Exploring a minibinder interface on the DnaA helix-turn-helix

The binder in this study covered a broad, mostly helical surface of the DnaA helix-turn-helix protein from Hyphomicrobiales. Much of that surface is nonpolar, made of leucine, isoleucine, valine and alanine side chains, with polar and charged groups scattered among them. A 73-residue minibinder met it with three helices and an N-terminal loop.

Target sequence: MSDRHVSFDMVVHAVCAVSGRSRLEIFHDDKGPVELQQLRQLCWWLARKVTPLSFPVIGQLSRGRHHASVIHGVDKIEELRRVSPQFRQQTDAIMGTLLALERAGIHRLAESADPLATARRIMAAPEREATRVPVADIVAMSRLIVELLGEDDSPTPSPLSSQMEQSDAA

Starting binder sequence: SDLFASFTGADDPELSPEERREKKKQKVIEYSKDFVAAEGNGEAEERALLDLKLYIAFVPEGLEAVLEEIERR

In silico complex, binder last:
């Protein structure tokens, strides 16, 4: 099984990142507001899609919740995906990005020939293309961004550049 | 029902549109730095890659701002 790269912790990390909510809020003992309930259920749905974990194990990792709750939550997310094309597209992007981590066996591939072309391709369909971009291409794009914009020697002032240049011993 | 609003567009209402765009540009630069710095570091590399890819997917204005800045130079 080549799908051991994604853990439940990584699924929860992804949901925290896209929602701005903390792990403690999502997995609080109380049900909480509907938004937190839905994020918890999204973690469960993603775990069933991208990990080999069973419903009972997912429940155990969710502060001892019963697997019947996990099953119900997965069904609720499937219903939301069916009735909302936007939600389906967004959750597909999260799922696809996690699955791309599972397939990260291409780490040592040749460098991308054109990182700007990669960025332009992503901009044409960001949710789809950012999910699908090969690791080698995003490595090359990230390195270009850091090389050109990570050093603060631009002639155009920016908040970061000004702060670094004006950082005195106070 | 907007589960991802804080990621996709919830900004400080005191910020101008240009300041919001600059903030999004800086986030892409920060995620790129974190990813490059994490290369070869196992789980840290995977988390940084996930953060970068998710941000670019959900907040495309950030990468757009980066591209425009690169092309301006």
């Amino acid at each position: 099984m080549s799908d051991r790269h994604v853990s439940f912790d990584m699924v929860v990390h992804a949901v925290c990142a896209v929602s701005g909510r903390s792990r403690l809020e999502i997995f609080h003992d109380d049900k909480g507001p509907v938004e937190l309930q839905q994020l918890r259920q999204l973690c469960w749905w993603l775990a069933r899609k991208v990990t080999p974990l069973s419903f009972p194990v997912i429940g155990q990792l969710s502060r001892g919740r019963h697997h019947a709750s996990v099953i119900h939550g997965v069904d609720k997310i499937e219903e939301l995906r069916r009735v909302s094309p936007q939600f389906r597209q967004q959750t597909d992007a999260i799922m696809g990005t996690l699955l791309a981590l599972e397939r990260a066996g291409i780490h040592r591939l040749a460098e991308s020939a054109d990182p700007l072309a990669t960025a332009r391709r992503i901009m044409a369909a960001p949710e789809r293309e950012a999910t699908r971009v090969p690791v080698a291409d995003i490595v090359a794009m990230s390195r270009l961004i850091v090389e050109l914009l990570g050093e603060d020697d631009s002639p155009t002032p920016s908040p970061l550049s000004s702060q670094m240049e004006q950082s005195d011993a106070a | 029902s907007d589960l991802f609003a804080s990621f996709t567009g919830a900004d400080d209402p005191e910020l101008s549109p240009e300041e919001r765009r600059e903030k999004k540009k800086q986030k892409v630069i920060e995620y790129s730095k974190d990813f490059v710095a994490a290369e070869g570091n196992g789980e840290a590399e995977e988390r940084a890659l996930l953060d970068l890819k998710l941000y670019i997917a959900f907040v495309p204005e950030g990468l757009e701002a980066v591209l425009e800045e690169i092309e301006r130079r």

All structures and outcomes here were computed, and none was measured in an experiment. Each variant was made from the best design so far, called the working design, and compared with it. Edits always refer to binder residues.

1. L52D put an aspartate on binder helix 2, where leucine had only grazed the target's I138 and S142. The variant was a poorer predicted binder. D52 found no steady partner, the binder shifted, and its L3 lost contact with target E35, Q38 and L39. Even a leucine with little direct contact may help hold a helix in place, a job that a short, charged side chain does poorly.

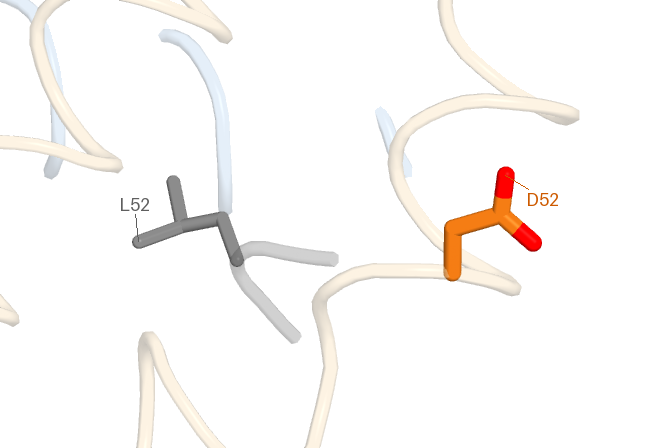
L52D, with no target residue near enough to be drawn; close-ups show the old side chain in gray, the new one in orange and any target residues in blue. Only one of the repeated predictions is pictured each time, with dashes for its possible hydrogen bonds; the text counts only contacts that most of the models share.

2. E69Q removed the charge from a helix 3 glutamate that rested against target L149. The edit was predicted to be neutral and was not kept. Glutamine made the same contact, although binder S6 lost its hydrogen bond to the backbone of target G20. The two side chains are similar in shape, which probably mattered more than charge beside a leucine.

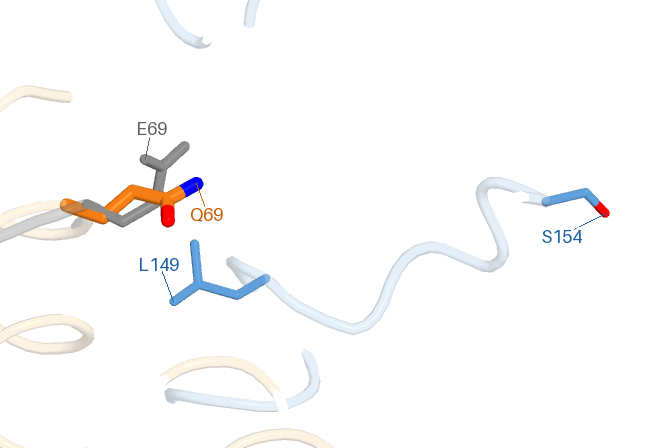
E69Q beside target L149 and S154.

3. F35D replaced a helix 1 phenylalanine that lay against target I138 and V139. The predicted effect was strongly negative. The binder could no longer be placed reliably on the target, so there were no new contacts to interpret. A likely cause is the cost of stripping water from a carboxylate to set it against nonpolar side chains.

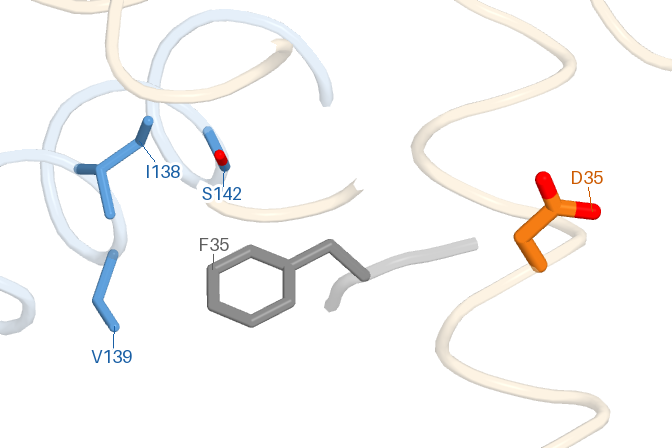
F35D with target I138, V139 and S142.

4. L54E changed a helix 2 leucine nestled among target A14, V18, I94 and T97. This was predicted to be highly damaging. In a shifted pose, the glutamate touched target H13 and formed a hydrogen bond to the backbone of A14, while binder L3 and F4 lost contacts. The largely hydrophobic pocket apparently had no way to accommodate a charge.

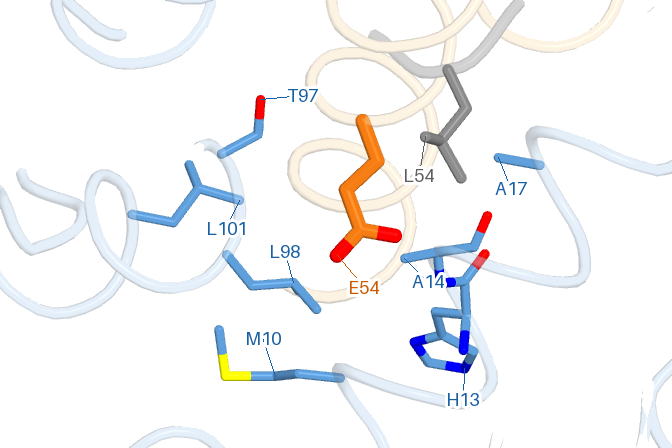
L54E with target residues including H13, A14, A17 and T97.

5. P60I and E64S came together on helix 3, where the proline touched target P126 and the glutamate touched target M123. The result was a much poorer predicted binder, with no dependable model of the complex. Proline may have set the geometry at the start of the helix, and serine has less reach and lower helix propensity than glutamate. Neither edit was tried alone, so either or both could be responsible.

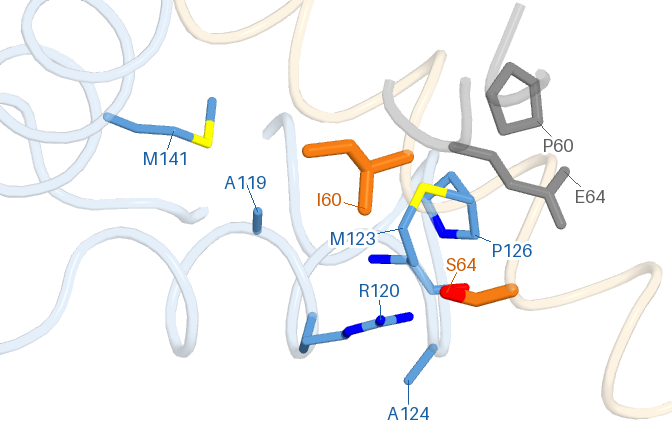
P60I and E64S near target residues including M123 and P126.

6. L50K introduced lysine in place of a helix 2 leucine surrounded by target M10, A14, T97, L98 and L101. The edit was predicted to be deleterious. The lysine touched only target H13, the pose moved, and the binder's N-terminal loop lost contacts. Despite its long hydrocarbon stem, lysine probably could not settle into this pocket without burying its charged tip.

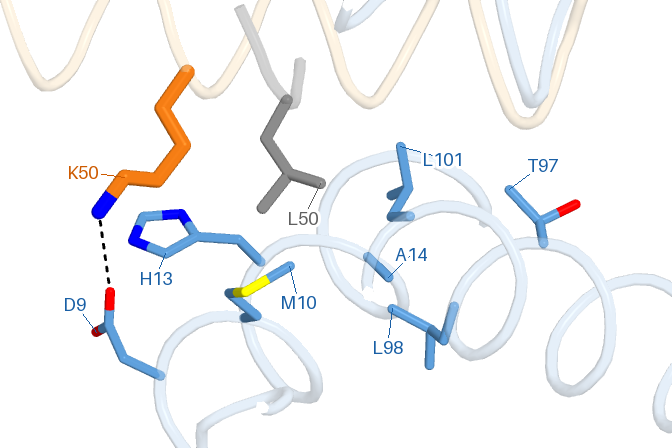
L50K with target residues including M10, H13, A14, L98 and L101.

7. F35L exchanged the aromatic ring lying on target I138 and V139 for a smaller aliphatic side chain. This variant was a better predicted binder and became the working design. Leucine kept both contacts, and binder E39 gained one with target V139, while binder L49 and K53 stopped leaning on target I138 and T131, respectively. Taken with F35D, this suggests that the patch needs a nonpolar partner and that leucine fits it more comfortably than phenylalanine.

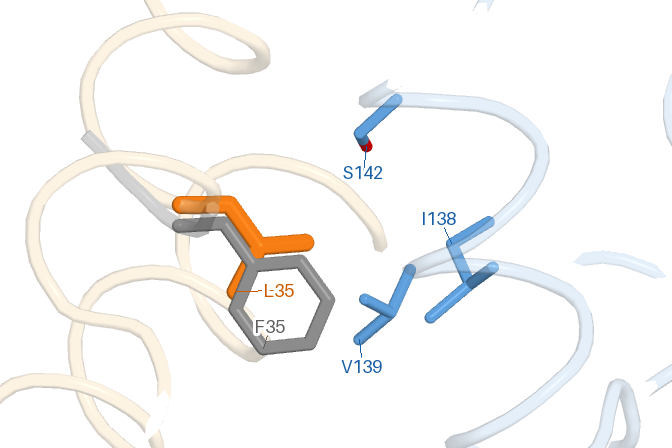
F35L with target I138, V139 and S142.

8. S32D and L54V were paired. The helix 1 serine sat against target S142 and I145, and the leucine occupied the pocket of target A14, V18, I94 and T97. Together they were predicted to be strongly deleterious. D32 kept its neighbors and added a hydrogen bond to S142, whereas V54 reached only A14. An underfilled pocket is a plausible explanation, though a new charge beside I145 may also have contributed.

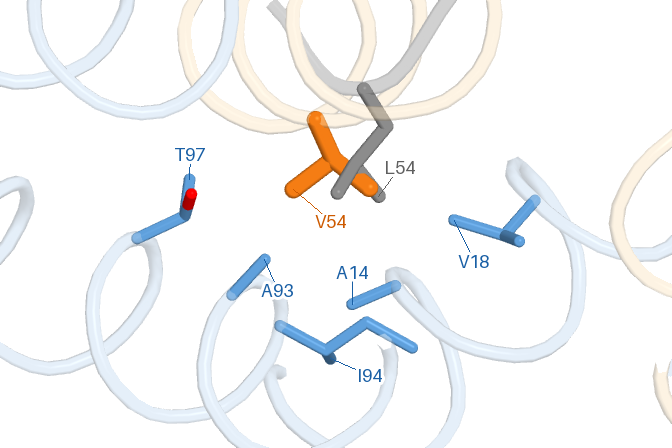
L54V with target A14, V18, A93, I94 and T97.

9. L49V shortened a helix 2 side chain that, in the working design, touched target L101 and V135. The predicted effect was positive, and the edit was carried forward. Valine retained both partners and also met target I138. Binder L35 gained a contact with target S142, and binder K53 with target V133. The smaller residue may have let the surrounding surfaces sit closer together.

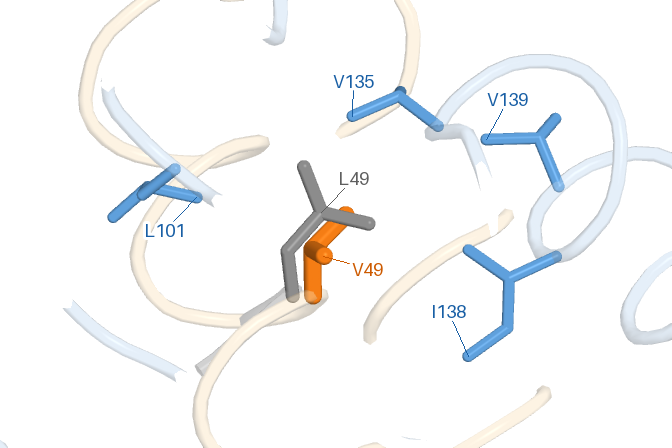
L49V with target L101, V135, I138 and V139.

10. L54Y placed a large aromatic residue where leucine contacted target A14, V18, I94 and T97. It gave a far poorer predicted binder. Tyrosine made no lasting contact with the target, the pose changed, and binder L3 came away from target E35, Q38 and L39. The ring and its hydroxyl were probably too bulky for the space that leucine had filled.

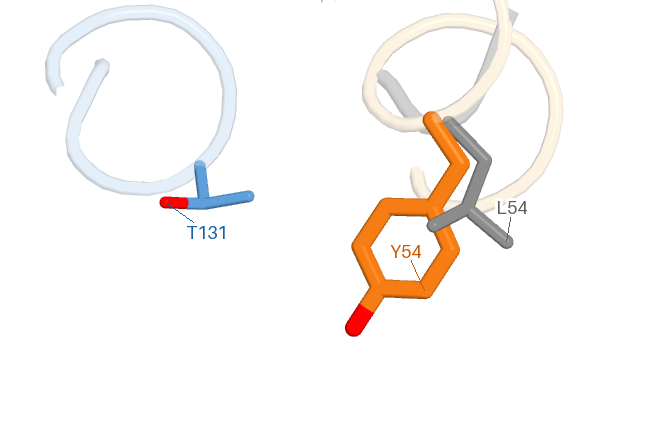
L54Y with target T131.

11. Q26K and A57L changed a helix 1 glutamine that had no consistent target partner and a helix 2 alanine that just brushed target P126, E127 and A130. The pair was predicted to be beneficial, and both edits joined the working design. L57 settled against target A93, E127 and A130, while K26 made only a glancing contact with target D153. Some contacts disappeared, including a salt bridge between binder E46 and target R4. Leucine may have filled spare room, and lysine may have added a weak attraction to the aspartate, but their contributions could not be separated.

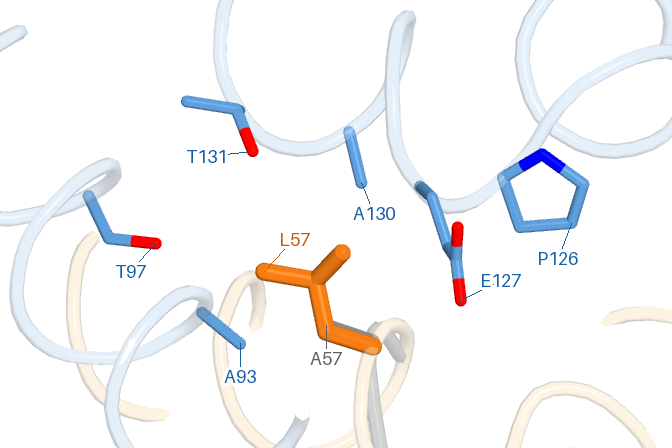
A57L with target residues including A93, P126, E127 and A130.

12. I29N swapped a helix 1 isoleucine resting on target L149 for a polar amide. The predicted effect was negative. Asparagine merely skimmed L149 and nearby target residues, and binder K33 lost its hydrogen bond to the backbone of target G150. Isoleucine likely provided nonpolar cover for L149 while helping to position K33, one helical turn away.

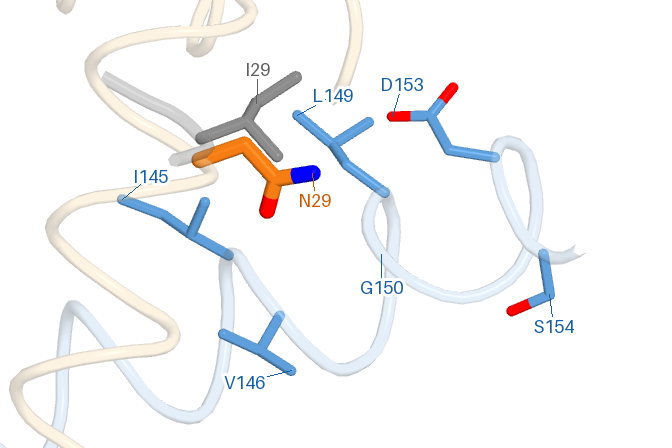
I29N near target residues including I145, V146, L149 and G150.

13. K33N and V66M altered helices 1 and 3. The lysine had lain along target V146 and G150, hydrogen bonding to the G150 backbone, and the valine had touched target I145 and L149. The combination was predicted to be damaging. Methionine preserved valine's contacts, but asparagine kept only V146. Its shorter reach, and the lost hydrogen bond, could explain the result, although crowding by methionine cannot be excluded.

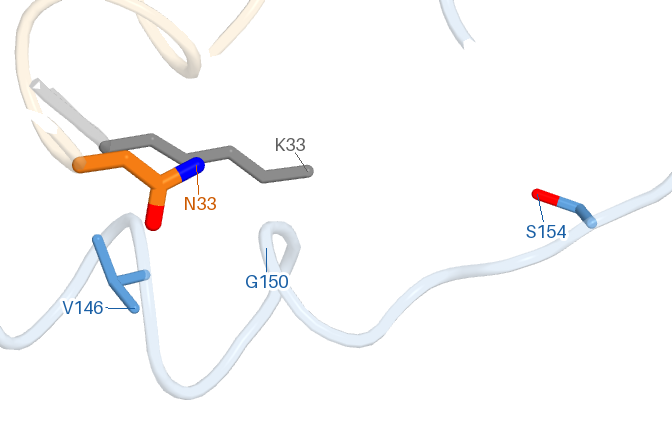
K33N with target V146, G150 and S154.

14. F58L removed a helix 2 aromatic ring that contacted target V18, Q90 and I94. This variant was a poorer predicted binder. Leucine still met V18 and Q90 but no longer reached I94, suggesting that the larger ring was needed to span the site. The same substitution had been favorable at binder position 35, so its value depended on the local surface.

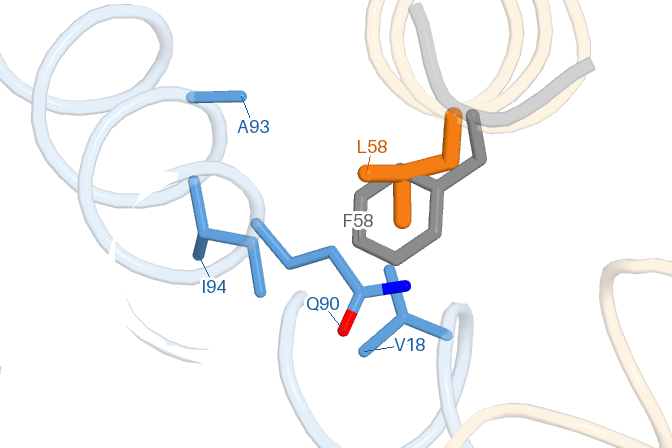
F58L with target V18, Q90, A93 and I94.

15. L35F and V49L restored two starting residues. In the working design, L35 touched target I138, V139 and S142, and V49 now touched only I138. The double reversal was predicted to be deleterious. F35 kept the same partners and L49 added target L101 and V135, but binder E39 and L52 lost contacts, and binder K53 lost its hydrogen bond to the backbone of target T131. The larger side chains may have held their neighbors away from the target.

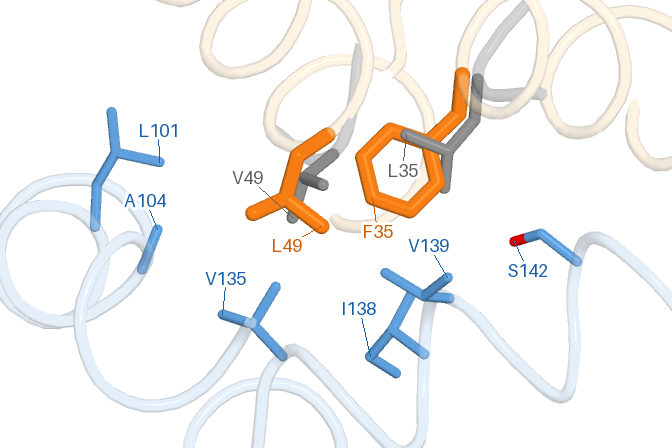
L35F and V49L with target residues including L101, V135, I138 and V139.

16. V49L alone lengthened the valine that rested on target I138. The predicted effect was negative, so valine stayed. Leucine touched both V135 and I138 of the target, yet binder L35 lost target S142, binder L52 lost I138, and the hydrogen bond from binder K53 to target T131 disappeared again. Since both residues could reach I138, valine's advantage more likely came from leaving room for its neighbors.

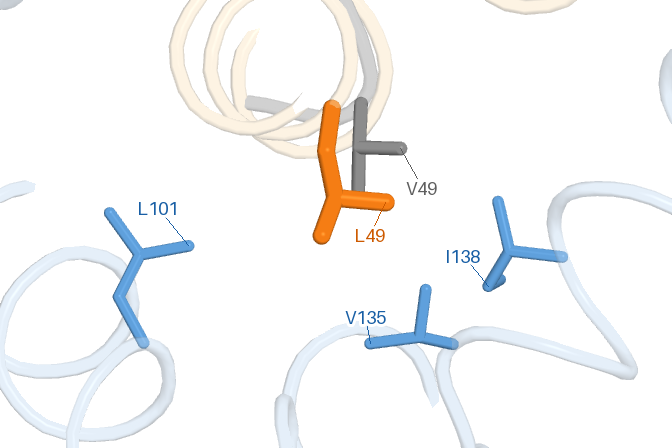
V49L with target L101, V135 and I138.

The best design overall was variant 11, which carried Q26K, F35L, L49V and A57L. It was a far better predicted binder than the starting design, and its interface was modelled with confidence.

Final binder sequence: SDLFASFTGADDPELSPEERREKKKKKVIEYSKDLVAAEGNGEAEERAVLDLKLYILFVPEGLEAVLEEIERR

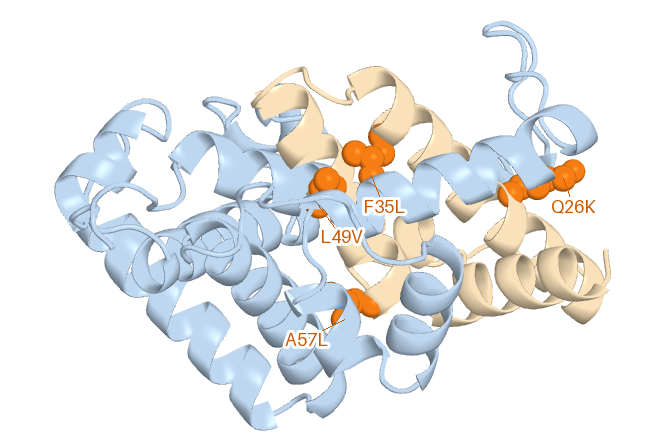
The final complex, with the target in pale blue, the binder in pale orange and the side chains changed by Q26K, F35L, L49V and A57L as orange spheres.

On this target, the predictions favored a nonpolar core of well-matched size on binder helix 2. L50 sat among target A14, T97, L98 and L101, L54 filled the adjoining pocket beside target V18 and I94, and F58 spanned target V18, Q90 and I94. Position 54 looked especially demanding, since glutamate and tyrosine each fared far worse than leucine, as did valine when paired with S32D. Leucine at 57 was favored in the company of lysine at 26.

Around target I138 and V139, the predictions preferred more compact hydrophobic residues, with leucine over phenylalanine at binder position 35 and valine over leucine at 49. Near target L149 and G150, they favored isoleucine at binder position 29 and, less certainly, a long hydrogen bond donor at 33. The final model also held salt bridges from binder E39, E45, E71 and R73 to target R143, R108, R120 and D152, respectively, though no edit tested them directly.

The predictions argued against charged residues in place of the hydrophobic ones at binder positions 35, 50, 52 and 54, against a polar residue at 29 or a smaller one at 58, and against replacing P60 and E64 together. Overall, they favored side chains that filled their own nonpolar site while leaving neighboring residues able to reach the target.